# Mutations in a minibinder against a DUF1707 SHOCT-like protein

The target was a DUF1707 SHOCT-like domain-containing protein from Actinomycetes, possibly represented here by just one domain. Its binding site spanned strands and loops, with a largely nonpolar patch beside an arginine-rich surface.

Target sequence: MGVDDLASRPKDPNTLIDDDDRDRATQLLKDAYGKGQLTHQQLDQCLDQVLRARTQGQLDVAVAGLPARNPDDRFTIASVGELILRRGRWRVPAELTVATPLARVYLDLSRADLESSVVDLELQVGVGRVRIIVPRHASVDLKDMETGLKGLSYKPGRSAGSGGPRIRIHGMVGLRKLTIRHARFR

Starting binder, 69 residues: DPDEEKLKGGLKFLPDFIKWWDRIVKNNGINETITEDTLKKIIRAMRRALFGDDDDDDDEFEALILKEQ

This is the structural model for those sequences.
């Protein structure tokens, strides 16, 4: 039996909690940190709040900053700035959303730590250009990708789909070009 | 005027753009808001997409990537 989702239904905020309640909240925070959803500082702050909590309401405040939960690993990179850049060894969950009204987006998945052999990448990009590097042997699925004014460029490599991860890319890139390329070596 | 037609097309997207971003914010629990300064940057980027040189945009993108080293 799975552990109850702390955010799935409101509980009486005055209900006194026990150590099992604290342990469940602690595990949720540690899981979120492991998924890259919290900084180290945010984790420390939330854990301190969990340890001090006496009521359900206080516990709910401690975990209120966590993203909306679903049964799949999901993370959202969001920015209203000018650049979203991920490269090198970074964690990529099974479901990743990149959302920005303005920023240019550069995602290099070729050296990333992919948590799943299937990665679901949702793009919600307003006016910025998007460049994505996928592993050399990856298969790329663009069936549900919507692009606007400048379109999409994807040249599959000779080794595409030859035993690498499956990268599903979907969503919207509104004005600028979406470019997807395979890494030369990885 | 072909340039005027492009501008009219881009400005036609602005109300839908705002509605789109509002949906994205709601659906993903995003806490970042669009300030007036950010909105001005968005409008400038739309104009550049309609009338600007794609090579200049590529150069700017590459420069931003290098700056974030």
């Amino acid at each position: 039996m799975g552990v109850d989702d702390l955010a799935s239904r409101p509980k009486d905020p005055n209900t006194l909690i026990d150590d099992d309640d604290r342990d469940r909240a602690t595990q949720l925070l540690k899981d979120a940190y492991g998924k890259g959803q919290l900084t180290h500082q945010q984790l420390d702050q939330c854990l301190d709040q969990v340890l001090r909590a006496r009521t359900q309401g206080q516990l709910d405040v401690a975990v209120a900053g966590l993203p909306a939960r679903n049964p799949d690993d999901r993370f959202t990179i969001a920015s209203v700035g000018e650049l979203i850049l991920r490269r090198g060894r970074w964690r990529v969950p099974a479901e990743l959303t990149v959302a920005t009204p303005l920023a240019r987006v550069y995602l290099d998945l070729s050296r990333a730590d992919l948590e799943s052999s299937v990665v679901d990448l949702e793009l919600q990009v307003g006016v910025g250009r998007v460049r994505i590097i996928v592993p050399r042997h990856a298969s790329v699925d663009l069936k549900d990708m919507e692009t606007g004014l400048k379109g999409l460029s994807y040249k599959p490599g000779r080794s595409a789909g030859s035993g690498g991860p499956r990268i599903r890319i979907h969503g919207m890139v509104g004005l600028r070009k979406l470019t997807i390329r395979h890494a030369r070596f990885r | 005027d072909p340039d005027e037609e492009k501008l009219k097309g881009g400005l036609k997207f602005l109300p839908d753009f705002i509605k789109w971003w509002d949906r994205i914010v709601k659906n993903n629990g995003i806490n970042e808001t669009i300030t007036e300064d950010t909105l001005k940057k968005i409008i400038r980027a739309m104009r550049r997409a309609l009338f600007g040189d794609d090579d200049d945009d590529d150069d700017e993108f590459e420069a931003l990537i290098l700056k974030e080293q």

The binder's first two helices lay mainly against the patch around target P101, L102 and V127, while its acidic third helix faced target R104, R129, R131 and R176. All structures and outcomes below came from computational prediction and may differ from real binding. Each variant was compared with the working design, the best up to that point.

## E60M

Binder E60, in the third helix, formed a salt bridge with target R104. Given E60M, the model expected essentially unaltered binding. Methionine packed against R104, perhaps offsetting the lost charge pair. The mutation was not kept.

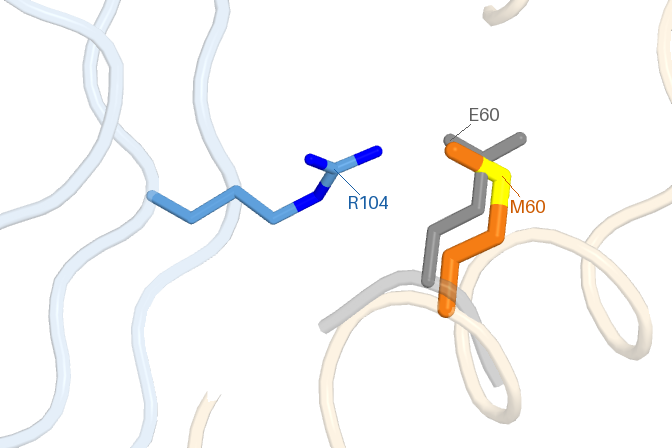
E60M beside target R104, with the old side chain gray, the new one orange and target residues blue. Here and below, any dashes link polar atoms that lie close in one sampled model; the text counts only contacts that most of the models share.

## D57Y

Binder D57, also in the third helix, paired with the charges of target R104 and R176. According to the model, D57Y likely enhanced binding. Tyrosine lay against both arginines and target R129, and hydrogen-bonded to R104 and the R129 backbone. An aromatic ring can rest against arginine side chains while its hydroxyl makes polar contacts, which probably outweighed the lost salt bridges. D57Y entered the working design.

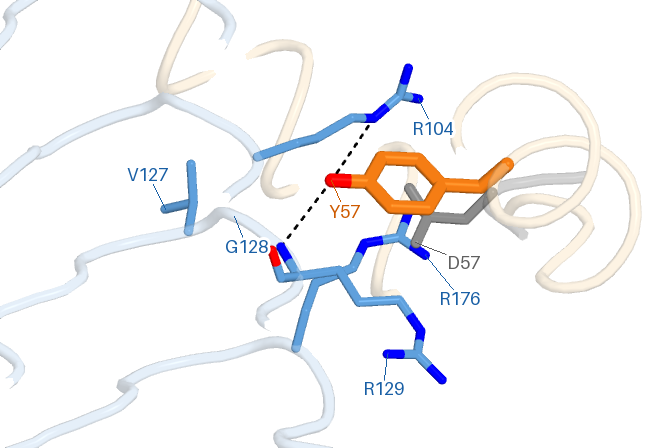
D57Y with target R104, R129 and R176.

## D58S

The adjacent binder residue, D58, formed a salt bridge with target R129. With D58S, engagement with the target was predicted to be impaired. Serine only grazed R104 and R129, and binder Y57 lost its hydrogen bonds and its packing against R129. Aspartate may therefore have held R129 in place for the tyrosine. D58 was retained.

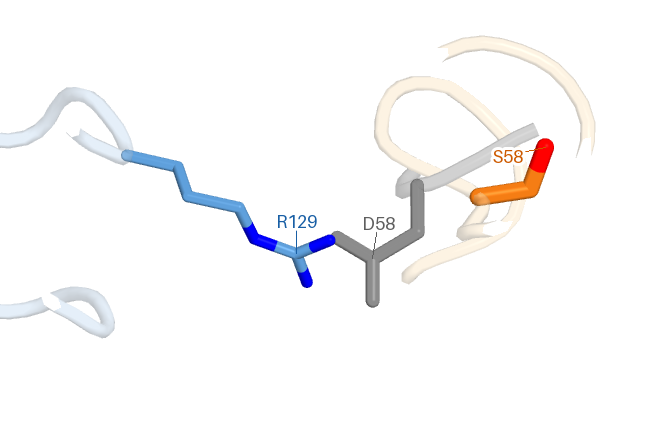
D58S beside target R129.

## Q69E

Q69, the binder's last residue, rested against target R87. Given Q69E, the model expected about the same binding. Glutamate made the same contact without forming a salt bridge, so the added charge apparently offered little. It was not adopted.

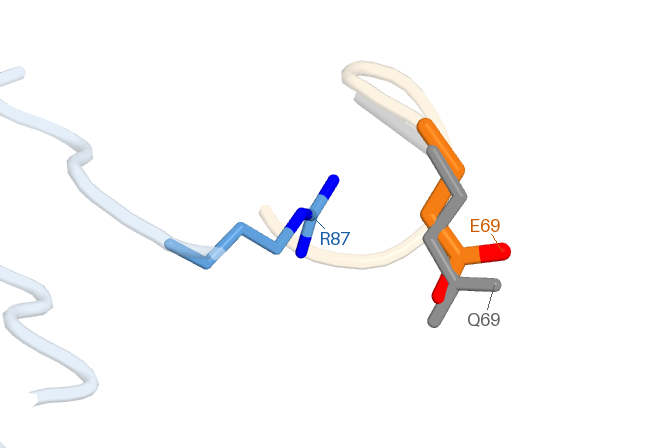
Q69E beside target R87.

## E32M

Binder E32, in the loop after the first helix, made only glancing contact with target A78 and V80. The model indicated that E32M likely strengthened binding. Methionine settled against target A78, S79 and V80, and binder T38 also reached V80, although binder K41 lost its salt bridge to target E82. A flexible hydrophobic side chain probably suited this mostly nonpolar stretch better than a carboxylate. E32M was carried forward.

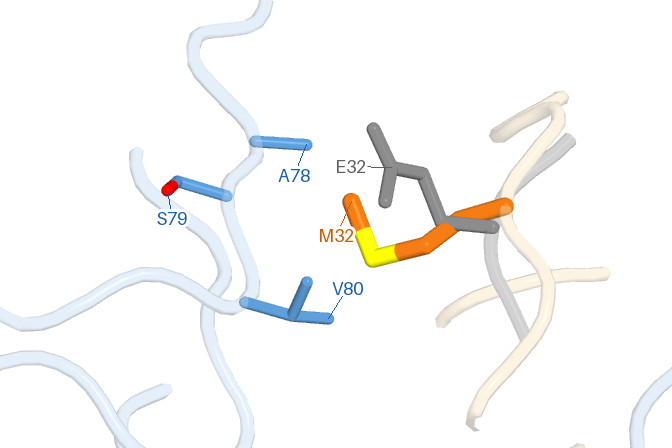
E32M with target A78, S79 and V80.

## K41L

Binder K41, in the second helix, now packed against target L102. When the binder took on K41L, its predicted engagement was severely impaired. Leucine still touched L102, but the pose shifted: binder F17 left target P101 for G174 and L175, and binder W21 lost target A99 and T100. Disturbed aromatic packing may have caused the drop, although the contacts did not explain the shift itself. K41 stayed.

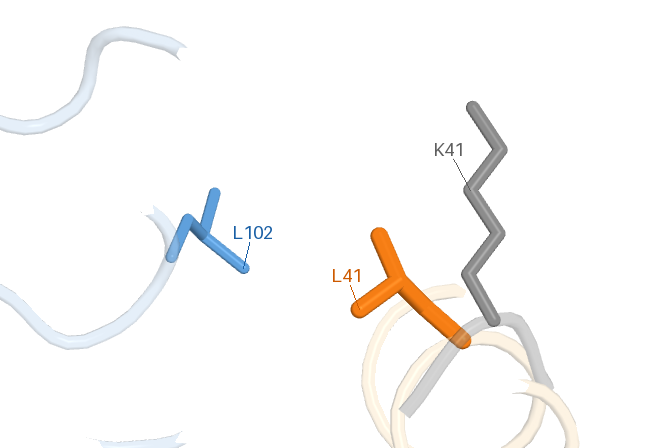
K41L beside target L102.

## W20K

Binder W20, in the first helix, hydrogen-bonded to target Q124 and covered Q124, V125, G126 and M172. Given W20K, the model expected improved binding. Lysine kept only the hydrogen bond, while binder F13 gained contact with target G126, M172 and G174. Removing the bulky indole plausibly let the phenylalanine settle onto that surface. W20K joined D57Y and E32M in the working design.

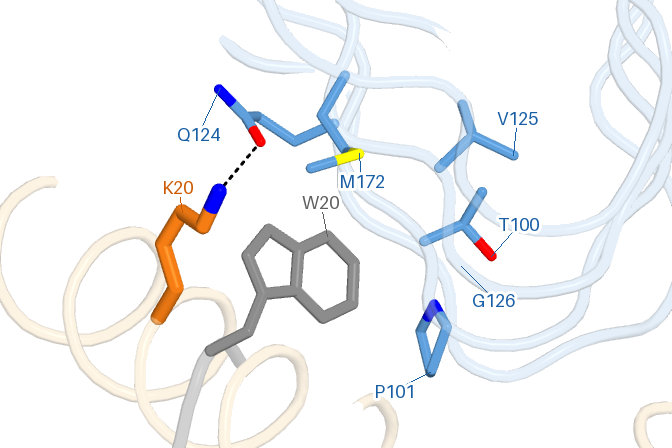
W20K with target Q124, V125, G126 and M172.

## E60R

In the updated working design, binder E60 still paired with target R104. From the model's prediction, E60R likely diminished binding. The new arginine found no stable partner, and binder K41 lost its target contacts. Repulsion from R104 probably prevented the packing that neutral methionine had achieved. The variant was discarded.

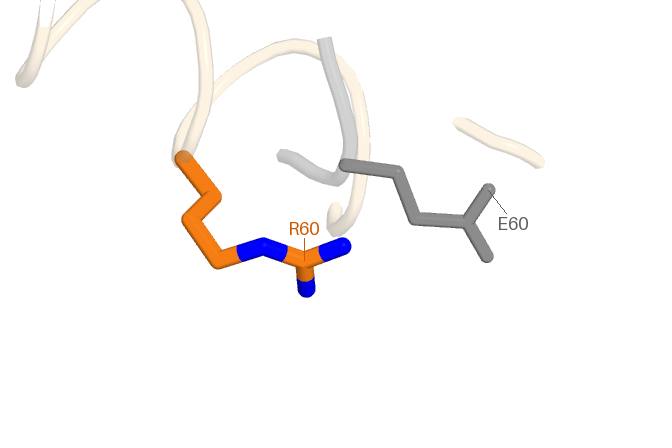
E60R, with no target residue close enough to be drawn.

## K41E

Binder K41 touched target L102 and had regained its salt bridge with target E82. With K41E, predicted engagement was largely preserved. Glutamate made no lasting target contact, suggesting that the lysine's interactions were dispensable and that the earlier leucine result had another cause. The working design was unchanged.

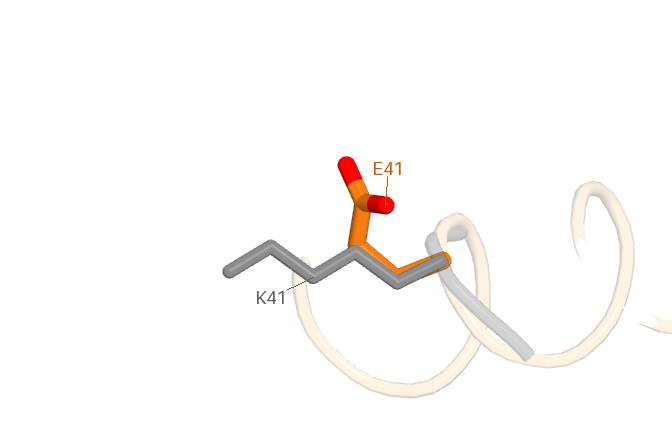
K41E, with no target residue near enough to be shown.

## E60D

E60D shortened the binder side chain that paired with target R104 while keeping its charge. Given this mutation, the model expected diminished binding. Aspartate scarcely reached R104, and the salt bridge from binder K41 to target E82 also lapsed. Together with the methionine and arginine variants, this suggested that position 60 needed a long side chain without positive charge. E60 was retained.

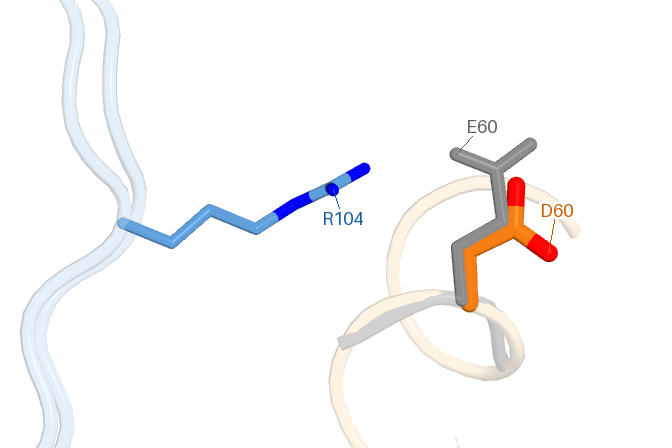
E60D beside target R104.

## E62L

Binder E62, in the third helix, formed a salt bridge with target R131. By the model's account, E62L likely had little effect on binding. Leucine held no consistent target contact, and binder K41 also disengaged, so the R131 pairing apparently contributed little. The mutation was not kept.

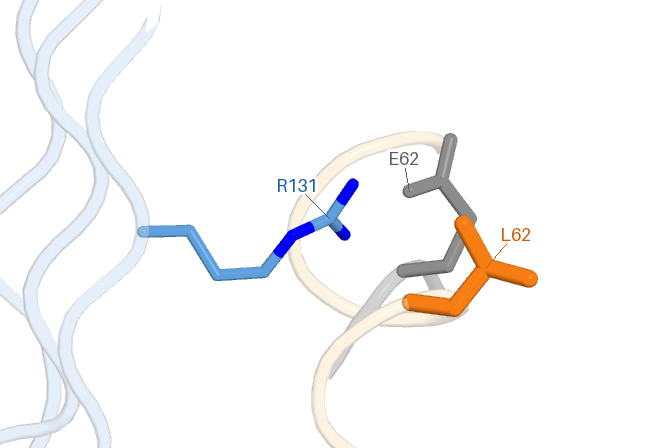
E62L near target R131.

## E62H

E62H replaced the same binder glutamate, the partner of target R131, with an imidazole. Engagement was predicted to be roughly preserved. Histidine only brushed R131, again implying that this salt bridge was optional. E62 remained.

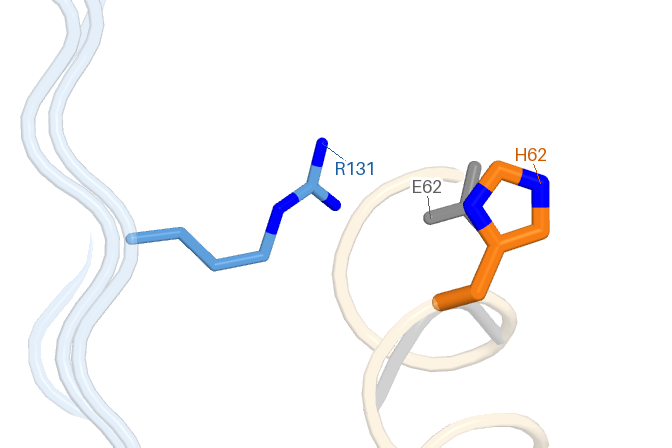
E62H near target R131.

## W21Y

Binder W21, in the first helix, packed against target V80, A99, T100 and P101 and hydrogen-bonded to the A99 backbone. Given W21Y, the model expected essentially unaltered binding. Tyrosine covered the same residues without the hydrogen bond, suggesting that aromatic packing mattered more. The working design kept W21.

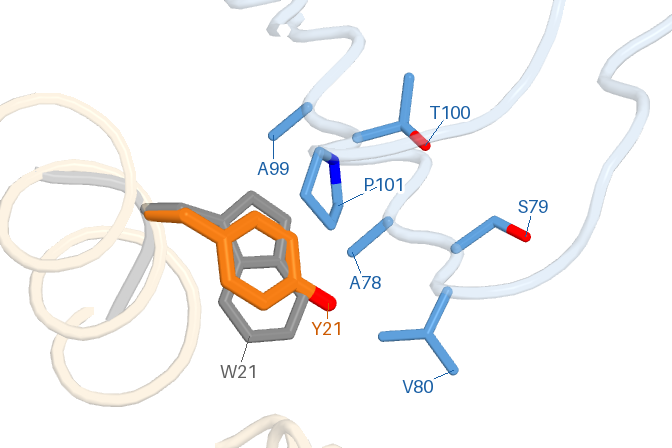
W21Y with target V80, A99, T100 and P101.

## E62D

E62D shortened the binder's acidic partner for target R131. The model suggested that it likely made little difference to binding. Aspartate maintained the salt bridge, while binder D54 gained packing on target K150 and binder K41 lost its contacts. Position 62 thus appeared tolerant of both size and charge. The mutation was not adopted.

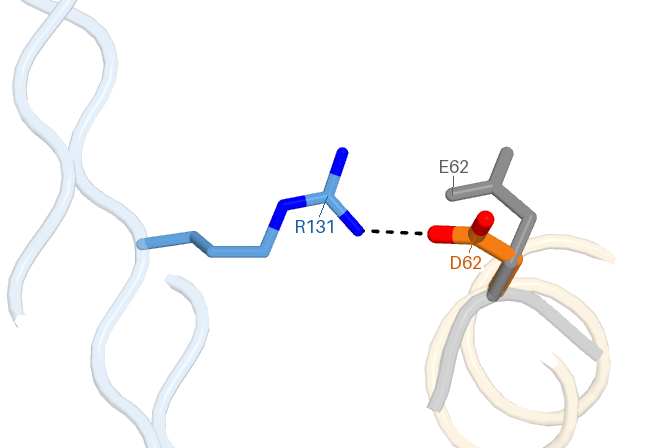
E62D beside target R131.

## K41R

Binder K41 still paired with target E82 and touched target L102. When the binder took on K41R, its modelled engagement was preserved. Arginine kept the salt bridge but not the L102 contact. Either charge therefore seemed acceptable here, and leucine's hydrophobicity or shape may have been the liability, although it was tested before W20K was added. K41 was left in place.

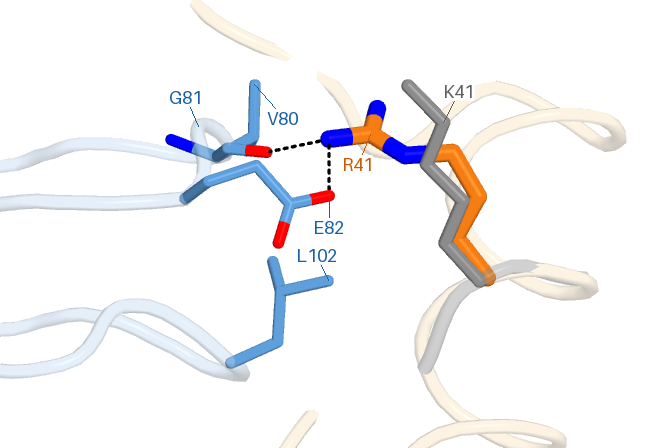
K41R with target V80, E82 and L102.

## T33V

Binder T33, in the loop after the first helix, lay at the edge of contact with target V80. Given T33V, the model expected much the same binding. Valine was equally peripheral, probably too distant for its hydrophobicity to count. It was not carried forward.

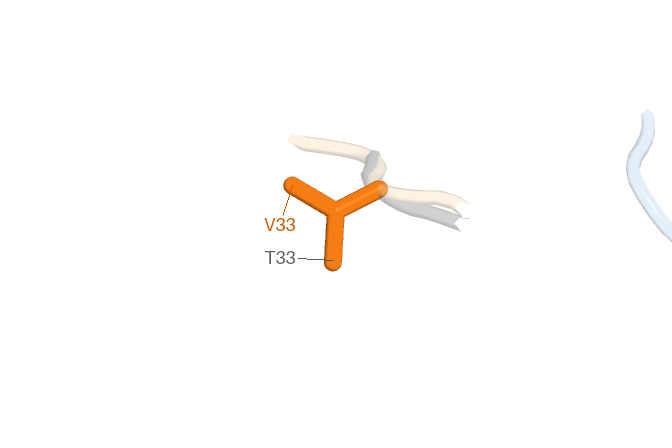
T33V, with no target residue close enough to be drawn.

## E68Q

Binder E68, late in the third helix, rested on target L85 and made a backbone hydrogen bond with target R87. According to the model, E68Q likely left binding about the same. Glutamine kept both interactions and also touched target L83, consistent with contacts that did not depend on charge. E68 was retained.

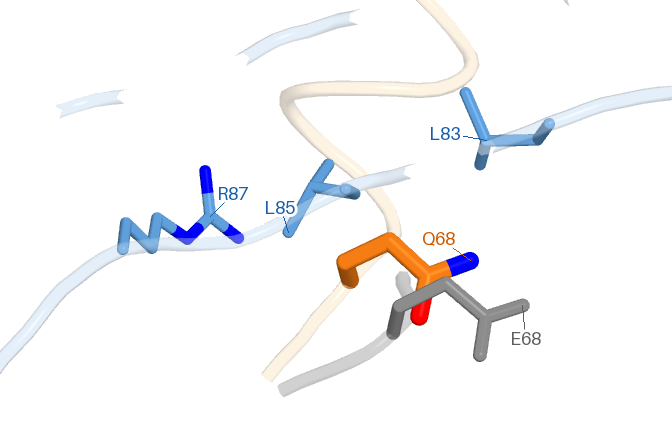
E68Q with target L83, L85 and R87.

## Final design and target preferences

The best design combined D57Y, E32M and W20K. It was predicted to bind far better than the starting binder, and its interface was modelled with confidence.

Final binder: DPDEEKLKGGLKFLPDFIKKWDRIVKNNGINMTITEDTLKKIIRAMRRALFGDDDDYDDEFEALILKEQ

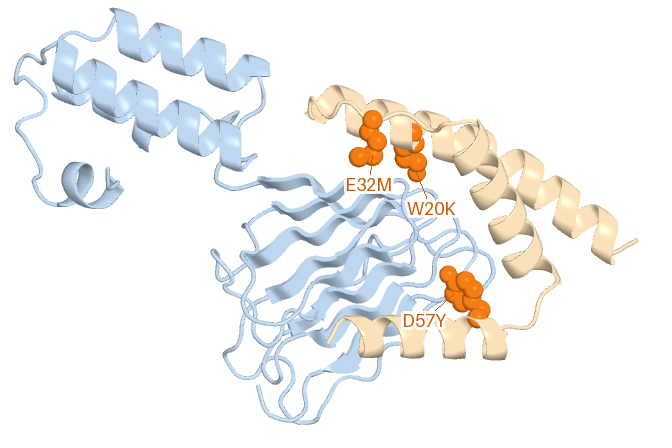
The final complex, with the target pale blue, the binder pale orange and the side chains changed by W20K, E32M and D57Y as orange spheres.

On the nonpolar patch, the predictions favored well-fitted hydrophobic side chains. Binder F13 and F17 covered the surface around target G126, and either tryptophan or tyrosine at binder position 21 served target A99 to P101. Methionine was preferred to glutamate at position 32, against target A78 to V80. At position 20, lysine bonded to target Q124 was preferred to tryptophan, apparently leaving room for F13. F13 and F17 were never mutated, nor were binder I42, D54 and F61, so their roles were inferred from contacts alone.

On the basic surface, the predictions favored tyrosine at binder position 57 among target R104, R129 and R176, supported by aspartate at 58. Position 60 appeared to need the reach of glutamate or methionine to engage R104. Binder positions 33, 62, 68 and 69 tolerated the changes tried, and position 41 accepted either charge. The predictions argued against serine at 58, aspartate or arginine at 60 and, most strongly, leucine at 41.